# Reading the antibody interface on Cas2

The surface this antibody Fv covers is a largely hydrophobic stretch of β-sheet, together with the helices and loops around it. It belongs to the bacterial CRISPR-associated endoribonuclease Cas2.

Target sequence: MYYLVVYDVHKKRVAKVHKTLIGYLHWIQNSVFEGELTPATMQELQKKLQKLIHKETDSVIIFDLGENSYRLKKIIGVEKSPIEHFL

Starting design: VH: QVQLVQSGAEVKKPGSSVKVSCKASGGSLYIYAVGWVRQAPGQGLEWVGSVFEALGLINYARKFQGRVTITADKSSNIAYMELTSLRFEDTAVYYCARGTPSEGAPIISGPYLSFEVWGQGTTVTVSS VL: QSALTQPPSASGSPGQSVTISCTGTYNDIGGYNSVSWYQQHAGKVPKLMIFEVSKRPSGVPDRFSGSKSGNTASLTVSGLQAEDEADYYCSSGDYLLGYVVFGGGTKLTVL

Modelled complex:
């Protein structure tokens, strides 16, 4: 499955969340990661993220894009071009 | 329980501009798509545009391209829609809405956009 | 003028079932699960009733159901009640491609 992960995490925890995600996914920029994982590996990642975040103040959203890679390739191309579109 | 509260009603002359605000409480706008939808008196719903700030995505309906600017400010948790060169047919209620099917699902399927949380609406009247 | 076509009106008696259609293209409906349905009572804000063709948000009763066949999505309201009298809009939306289209709306009357 192809995943897109976006998060809004307190600055005290953001470095650990970023470091954890780098082990699984490709960093696009800011708080955005993407890549292909098995559902089982995504569950493992979710468990790790749940241990790192504060549910009351932090948010992590995971999008399962399935096999729709053409749509994501179009988004990645745009995001890599203009600086005013930073995430 | 996220709530969206919009700025108050506006009466504007043709050719002027209006800027409507949409403040979220109880949740973030940054990691969600925020859409603007209008409804003229007695008419249906019409999408104006959206912003997904975390992804750097700003999109406008073709009809409004060149007259609309949609922005968001992460620090204040406020989204804005500005419509310029106002016409009589721009008279409508303007809604902001947060786009996410986040009903307890840990993972959201597909790139689909639906609007679950709506602001109360802002009436914009264009009159001479 | 909408890309999605709905009948302008529908009606049913209390306790019956009513189905509202929403016809679009392969890109709007047939190839993707992007259809949503909104209920709007007079003078009120729209309420999301169905998303991803057939999924219900929390608090929406299961007598509201959605489906699709080919390029046509359907909203079915079973066990029709007086409070179901409202306008109903379908939509199709995609945040990566960056568009949303609405149907023209269907006024549901409970007889």
């Amino acid at each position: 499955m192809y995943y897109l992960v976006v998060y809004d995490v307190h600055k005290k925890r953001v470095a650990k969340v970023h470091k954890t995600l780098i082990g699984y996914l490709h960093w696009i920029q800011n708080s955005v990661f993407e890549g292909e994982l098995t559902p089982a590996t995504m569950q493992e990642l979710q468990k790790k993220l749940q241990k790192l975040i504060h549910k009351e103040t932090d948010s992590v959203i995971i999008f399962d894009l399935g096999e729709n890679s053409y749509r994501l390739k179009k988004i990645i191309g745009v995001e890599k071009s203009p600086i005013e579109h930073f995430l | 329980q996220v709530q969206l509260v919009q700025s108050g009603a506006e009466v504007k002359k043709p050719g002027s501009s209006v800027k409507v605000s949409c403040k979220a409480s109880g949740g973030s706008l940054y990691i969600y798509a925020v859409g603007w939808v209008r409804q003229a008196p007695g008419q249906g719903l019409e999408w104006v545009g959206s912003v997904f700030e975390a992804l750097g995505l700003i999109n406008y309906a073709r009809k409004f391209q060149g007259r609309v600017t949609i922005t968001a400010d992460k620090s204040s948790n406020i989204a804005y829609m500005e419509l310029t060169s106002l016409r009589f047919e721009d008279t409508a209620v303007y809604y902001c809405a947060r786009g996410t099917p986040s009903e307890g699902a840990p993972i959201i399927s597909g790139p689909y956009l639906s609007f679950e949380v709506w602001g109360q609406g802002t009436t914009v009247t264009v009159s001479s | 003028q909408s890309a999605l076509t709905q009948p302008p009106s529908a009606s049913g008696s209390p306790g019956q079932s009513v189905t509202i259609s929403c016809t679009g293209t392969y890109n709007d409906i047939g190839g993707y699960n992007s259809v949503s349905w909104y209920q709007q009572h007079a003078g009120k804000v729209p309420k999301l009733m169905i998303f991803e063709v057939s999924k219900r948000p929390s608090g929406v009763p299961d007598r509201f159901s959605g489906s699709k066949s080919g390029n046509t999505a359907s909203l079915t309201v079973s066990g029709l009640q007086a409070e179901d009298e409202a306008d109903y809009y379908c939509s199709s939306g995609d945040y990566l491609l960056g568009y949303v289209v609405f149907g023209g709306g269907t006024k549901l009357t409970v007889l």

All structures and effects here are computed by a model, and none is measured. Numbering runs sequentially along each chain. Antibody residues are marked heavy or light, and unmarked residues are the target's. Each variant is compared with the reference, the best design so far.

## The sheet and its edge

What would you expect heavy A54->W with light Y32->L to do to binding? Heavy A54, in CDR-H2, grazes V6 and V32, while light Y32, in CDR-L1, lies against R71 and hydrogen bonds to it.

Prediction: Probably weaken it greatly. The model cannot place this variant reliably. Tryptophan may crowd the sheet, and leucine cannot make the hydrogen bond, so either could be responsible.

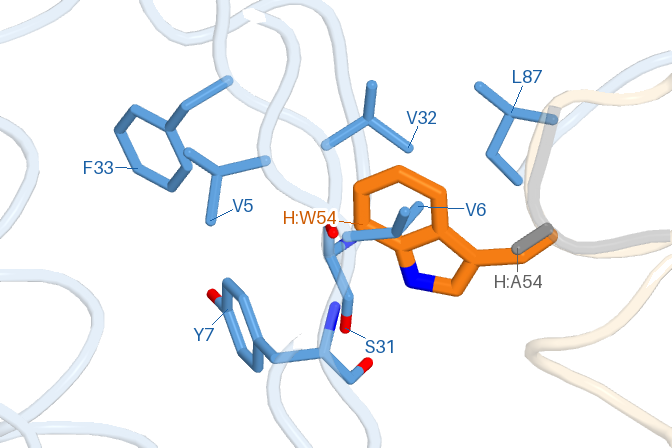
Heavy A54->W laid onto the reference pose near V6 and V32, with the old side chain gray, the new one orange and target residues blue. Each close-up shows one of several predicted models, with close polar atoms joined by dashes; the text follows the consensus of the predictions, so the two can differ.

What verdict would you give heavy I108->G, heavy G110->P and light Y32->G? In CDR-H3, heavy I108 touches F63 and makes backbone hydrogen bonds with I62 and D64, and heavy G110 bonds to the D64 backbone. Light Y32 holds R71.

Prediction: Strongly unfavourable, with no dependable pose. Proline lacks a backbone NH and the glycines strip away side chains, which could undo both the strand pairing and the R71 contact.

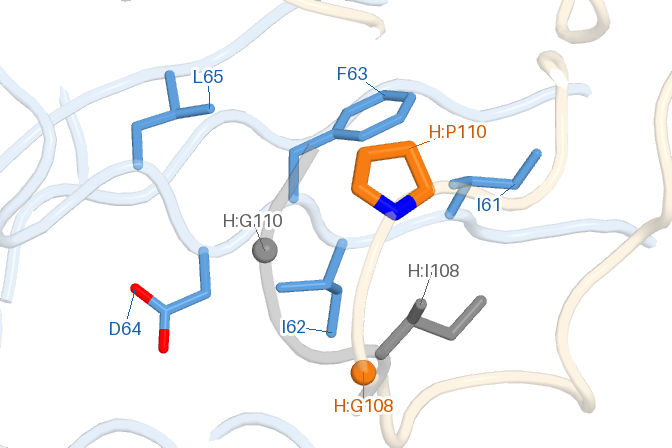
Heavy I108->G and G110->P beside the target strand from I61 to L65.

## CDR-H3 and its surroundings

Does combining heavy I58->T, P106->I and I108->V sacrifice binding strength? Heavy I58 has no steady contact, heavy P106 brushes Q46 and I62, and heavy I108 pairs with the I62 and D64 backbone.

Prediction: No, strength improves, and this becomes the reference. The pose shifts, heavy I106 settles among L49, Q50, I53 and V60, and heavy V108 rests on I62. Heavy T58 makes no steady contact. Filling that mostly hydrophobic pocket plausibly helps, though no replacement is tested alone.

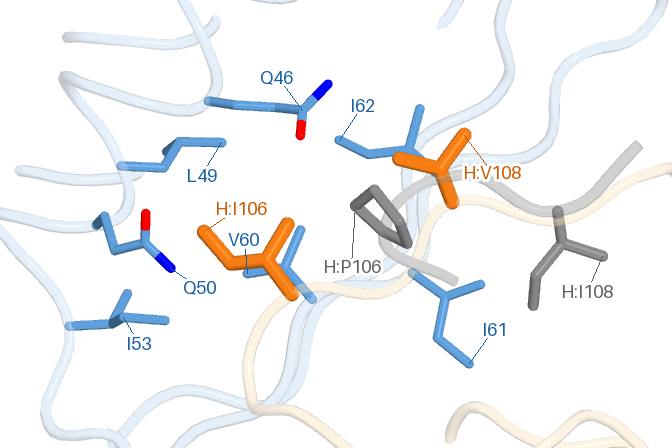
Heavy P106->I and I108->V near L49, Q50, I53, V60 and I62.

What should heavy I106->P with heavy G110->V do to binding? The isoleucine fills the pocket beside L49, and the glycine only skims F63 and D64.

Prediction: Probably weaken it. The pose moves again. Proline touches I53 and K55 and bonds to the V60 backbone, valine reaches I61, and light Y32 stops resting on R71. Leaving L49 and Q50 uncovered may be part of the cost.

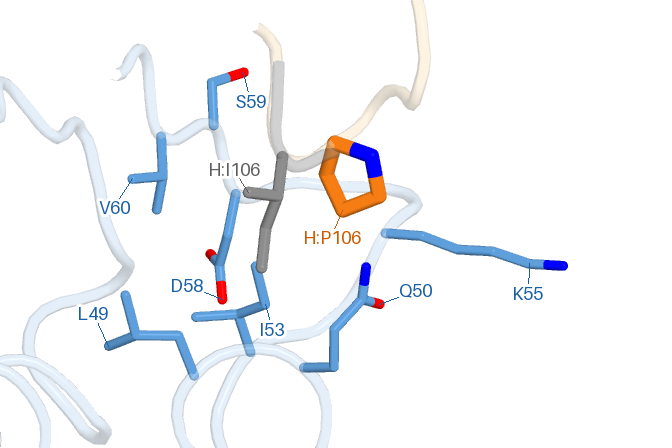
Heavy I106->P near L49, I53, K55 and V60.

How would you judge heavy P111->D with light L96->W? Heavy P111 sits against L65, and light L96, in CDR-L3, against L65 and I75.

Prediction: Unfavourable; binding goes down. Aspartate forms a salt bridge with R71, and tryptophan spans L4, F63, L65 and I75. These additions may not repay the lost proline contact or the loosening of heavy L55 from V6 and Q29.

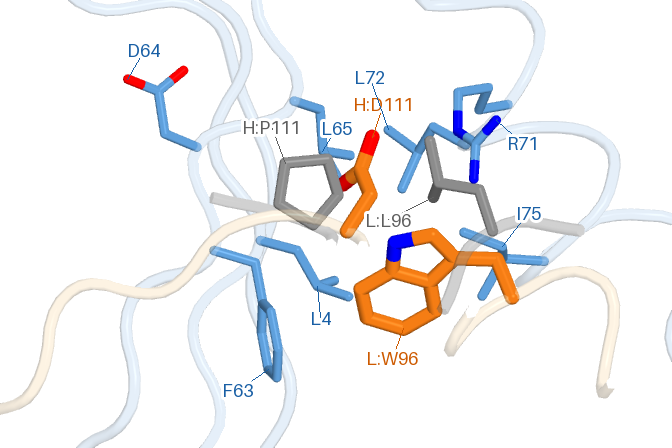
Light L96->W and heavy P111->D near L4, F63, L65, R71 and I75.

Does heavy I106->P with heavy E116->D cost binding strength? Heavy I106 occupies its pocket, while heavy E116 has no lasting target contact.

Prediction: Yes, a great deal. Proline touches Q46 and bonds to the I62 backbone but gives up the pocket, and aspartate stays clear of the target. Both returns to proline fare worse, which suggests the pocket matters, although each has a companion replacement.

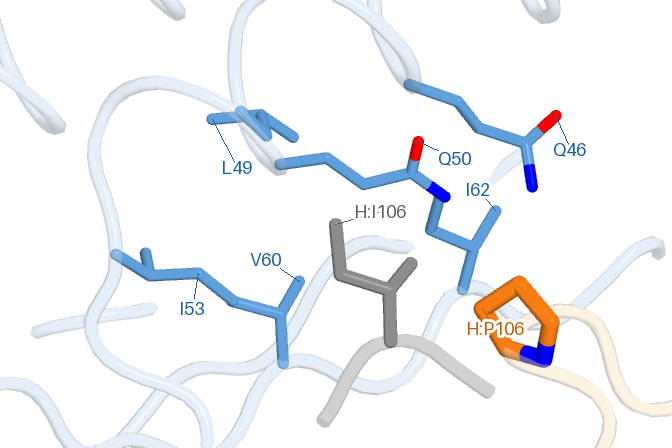
Heavy I106->P near Q46, L49, I53 and I62.

What would you expect from heavy G56->Q with heavy A105->G? Heavy G56, in CDR-H2, hardly reaches Q29. Heavy A105 leans on K55 and bonds to the V60 backbone.

Prediction: Probably stronger binding, making this the reference. Glutamine hydrogen bonds to Q29, and glycine makes backbone bonds with K55, D58 and V60, though the salt bridge from heavy K74 to D8 disappears. Glycine's flexibility may let the loop fit more closely, but the two effects cannot be separated.

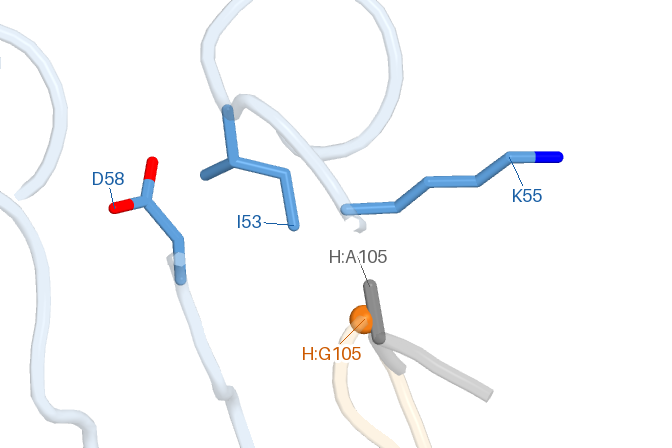
Heavy A105->G beside I53, K55 and D58.

## Around I61, F63 and the R71 helix

What is your verdict on heavy F52->Y? This CDR-H2 ring lies against F63.

Prediction: Neutral; binding is about flat, and the reference stays. Tyrosine keeps the F63 contact, and its hydroxyl finds no evident partner, so the ring seems to do the work.

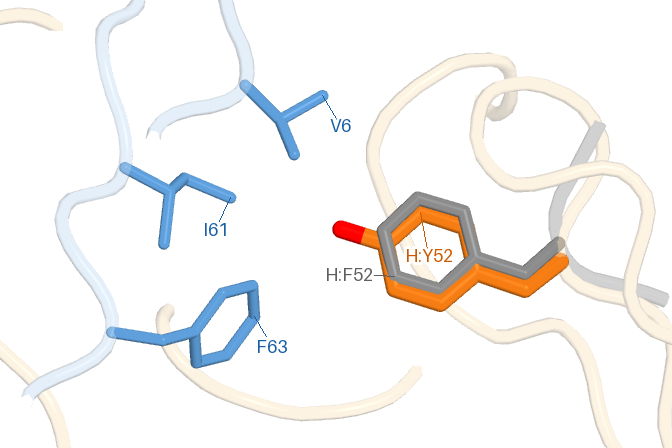
Heavy F52->Y near V6, I61 and F63.

Does light L96->E give up binding strength? The leucine touches L65, R71 and I75.

Prediction: No, strength is roughly preserved, and the reference is unchanged. Glutamate forms a salt bridge with R71 and touches L72 and I75. The charge pair may offset the hydrophobic contacts lost at L65 and elsewhere.

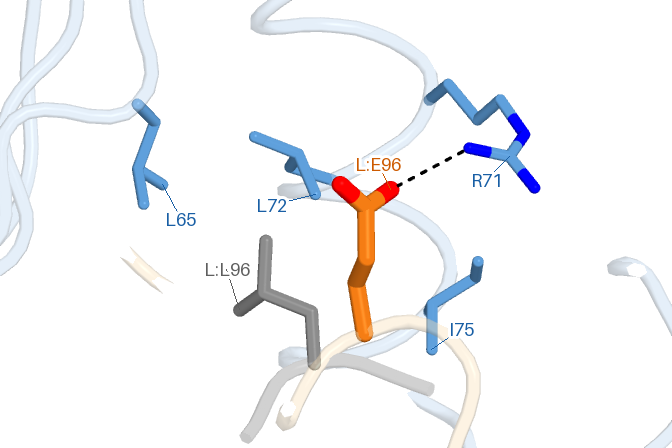
Light L96->E among L65, R71, L72 and I75.

What, if anything, should heavy Y32->M do to binding? This CDR-H1 tyrosine covers I61.

Prediction: Probably nothing, so tyrosine stays. Methionine also covers I61, suggesting that a flexible hydrophobic side chain can stand in for the ring.

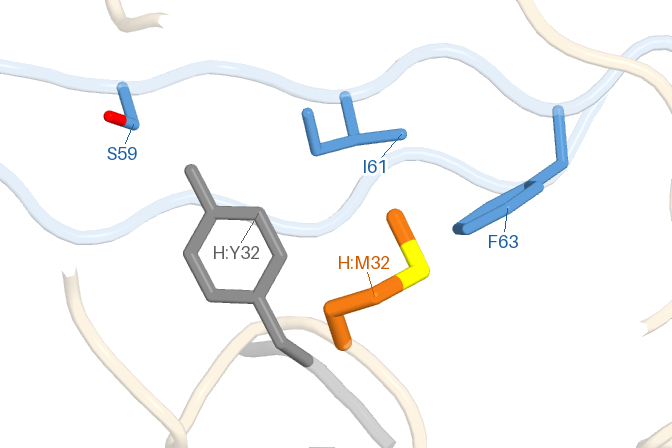
Heavy Y32->M near S59, I61 and F63.

How would you rate heavy N59->T? This CDR-H2 asparagine has no persistent target contact.

Prediction: Favourable; binding goes up, and this is the new reference. Threonine has no persistent contact either. Heavy F52 gains V6, while heavy L55 loses V6, heavy Q56 loses its Q29 bond and heavy L57 loses I75. The contacts do not explain the gain, which may come indirectly through the shape of CDR-H2.

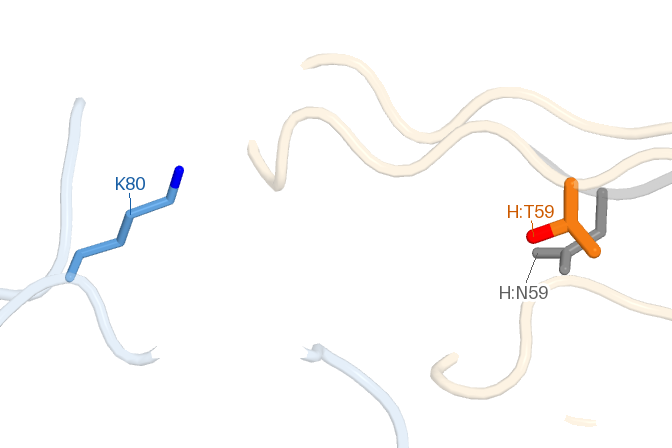
Heavy N59->T with target K80.

## The pocket and the face of the sheet

Is binding sacrificed by heavy I106->M with light L97->F? Heavy I106 contacts L49, Q50, I53, V60 and I62, and light L97 contacts I75.

Prediction: Yes, heavily. Methionine keeps those neighbours and adds Q46 and a backbone bond to I62, while phenylalanine adds R71. Elsewhere, heavy I31 loses D8, heavy F52 loses V6, and heavy G105 loses its K55 bond. The bulkier pair may nudge the antibody out of position.

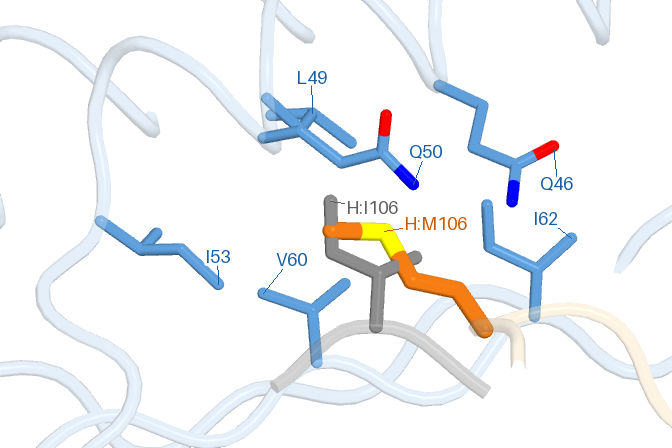
Heavy I106->M among Q46, L49, Q50, I53, V60 and I62.

What would you expect heavy I31->H to do? This CDR-H1 isoleucine nestles among V6, Y7, D8, S59 and I61.

Prediction: Probably weaken binding severely. This single replacement leaves the model without a trustworthy pose. A flat, polar ring likely fits poorly in a hollow that suits a branched hydrophobic side chain.

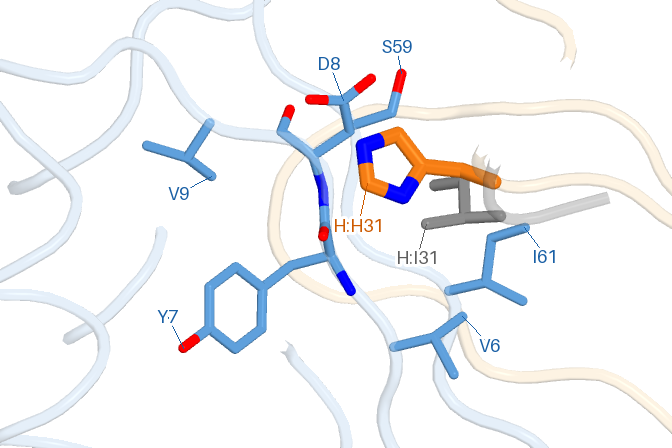
Heavy I31->H laid onto the reference pose among V6, Y7, D8, S59 and I61.

What verdict fits heavy L55->V, heavy S109->R and light Y95->H? Heavy L55 touches L4 and V32. Heavy S109 pairs with the I62 and D64 backbone and, like light Y95, touches F63.

Prediction: Unfavourable; binding falls. Valine keeps V32 but misses L4, arginine keeps the backbone bonds but loses F63, and histidine stays on F63. Thinner cover over the hydrophobic sheet is a plausible cause.

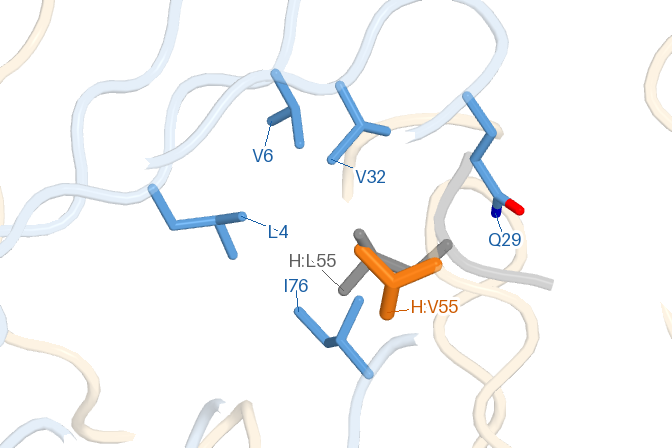
Heavy L55->V near L4, V6 and V32.

Does heavy L55->Y with light Y95->F trade away strength? The leucine covers L4 and V32, and the tyrosine meets F63.

Prediction: Yes, strength drops. Heavy Y55 keeps both contacts and adds a backbone hydrogen bond with Q29, while light F95 touches L4 as well as F63. Nothing in these contacts accounts for the decline.

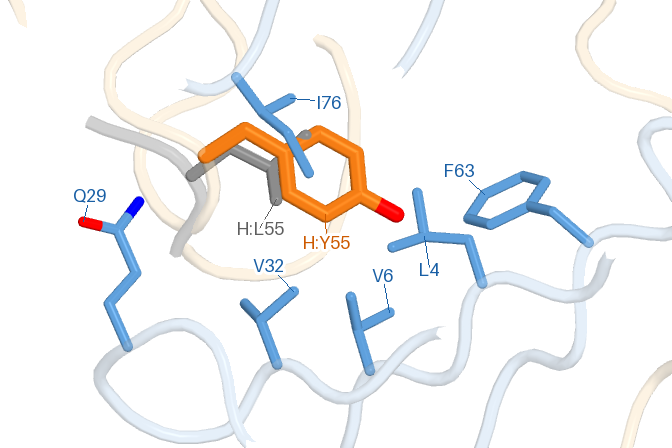
Heavy L55->Y near L4, Q29, V32 and F63.

What should heavy Y32->F do to binding? The tyrosine rests on I61.

Prediction: Probably weaken it. Phenylalanine keeps I61, but heavy F52 loses V6. Since methionine is tolerated in an earlier reference, the missing hydroxyl cannot be the whole explanation, and the cause remains unclear.

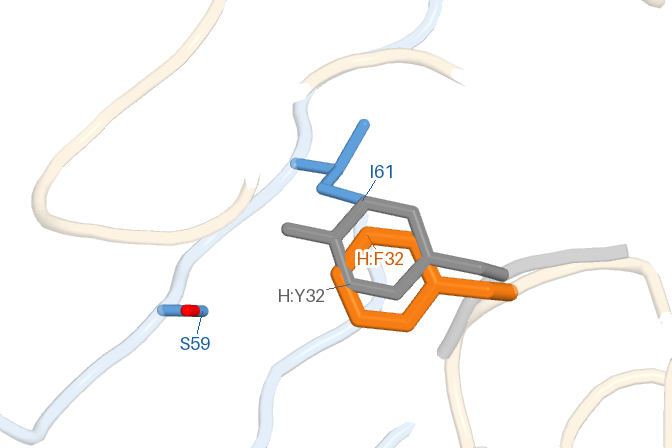
Heavy Y32->F beside S59 and I61.

## Between Q46 and I62

How would you judge heavy Y30->A, heavy V108->I and light Y32->I? Heavy Y30 lightly brushes Y7, D8, N30 and S31, heavy V108 touches I62, and light Y32 lies along R71.

Prediction: Strongly unfavourable; binding falls sharply. Heavy I108 adds Q46 to its I62 contact, but neither tyrosine's successor holds the target steadily. Losing the two rings is a likelier cause than the isoleucine, which the starting design also carries.

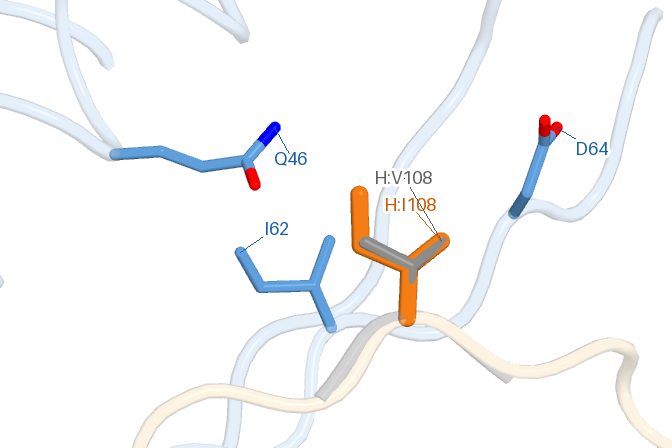
Heavy V108->I near Q46, I62 and D64.

Do heavy P101->V, I107->L and V108->Q sacrifice binding? Heavy P101 touches I61, heavy I107 pairs with the V60 and I62 backbone, and heavy V108 touches I62.

Prediction: Yes, by a wide margin. Leucine keeps the pairing, and glutamine keeps I62 and hydrogen bonds to Q46, but valine loses I61. Removing proline may loosen CDR-H3, though the blame could be shared.

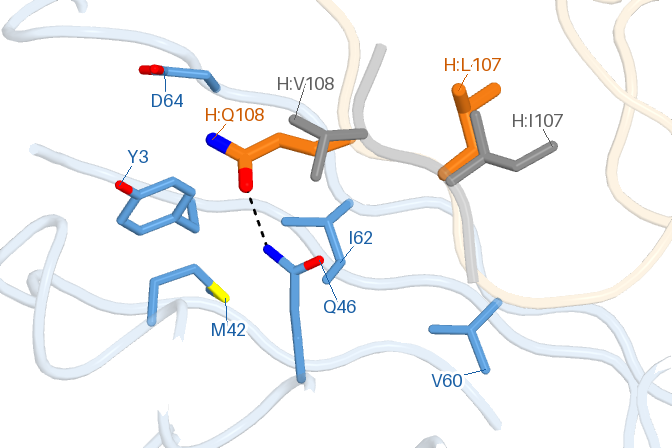
Heavy I107->L and V108->Q near Q46, V60, I62 and D64.

## What Cas2 wants from a binder

The best design carries heavy G56->Q, I58->T, N59->T, A105->G, P106->I and I108->V, with the light chain unchanged. Its interface is modelled with confidence, and its predicted binding is far better than the start's.

Final design: VH: QVQLVQSGAEVKKPGSSVKVSCKASGGSLYIYAVGWVRQAPGQGLEWVGSVFEALQLTTYARKFQGRVTITADKSSNIAYMELTSLRFEDTAVYYCARGTPSEGGIIVSGPYLSFEVWGQGTTVTVSS VL: QSALTQPPSASGSPGQSVTISCTGTYNDIGGYNSVSWYQQHAGKVPKLMIFEVSKRPSGVPDRFSGSKSGNTASLTVSGLQAEDEADYYCSSGDYLLGYVVFGGGTKLTVL

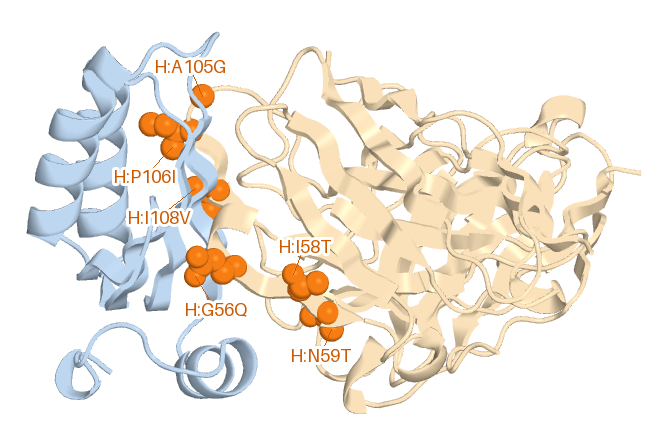
The final complex, with the target pale blue, the antibody pale orange and the changed side chains as orange spheres.

The predictions favor a CDR-H3 that pairs with the target's backbone, through heavy G105, I107 and S109 onto K55, V60, I62 and D64. The best design also places a branched hydrophobic side chain, heavy I106, in the pocket of L49, Q50, I53, V60 and I62, and has threonine at heavy 59 just outside the interface.

Across the sheet, they favor hydrophobic cover of the right shape: heavy I31 between V6 and I61, heavy L55 over L4 and V32, an aromatic ring at heavy 52 against F63, and tyrosine or methionine at heavy 32 on I61. On the R71 helix, light Y32 is worth keeping, while light 96 accepts leucine or glutamate.

They argue against histidine at heavy 31 and phenylalanine at heavy 32. More tentatively, because these come in combinations, they disfavor proline or methionine at heavy 106, loss of heavy P101, and replacing light Y32. An extra salt bridge or a larger side chain does not by itself promise better predicted binding.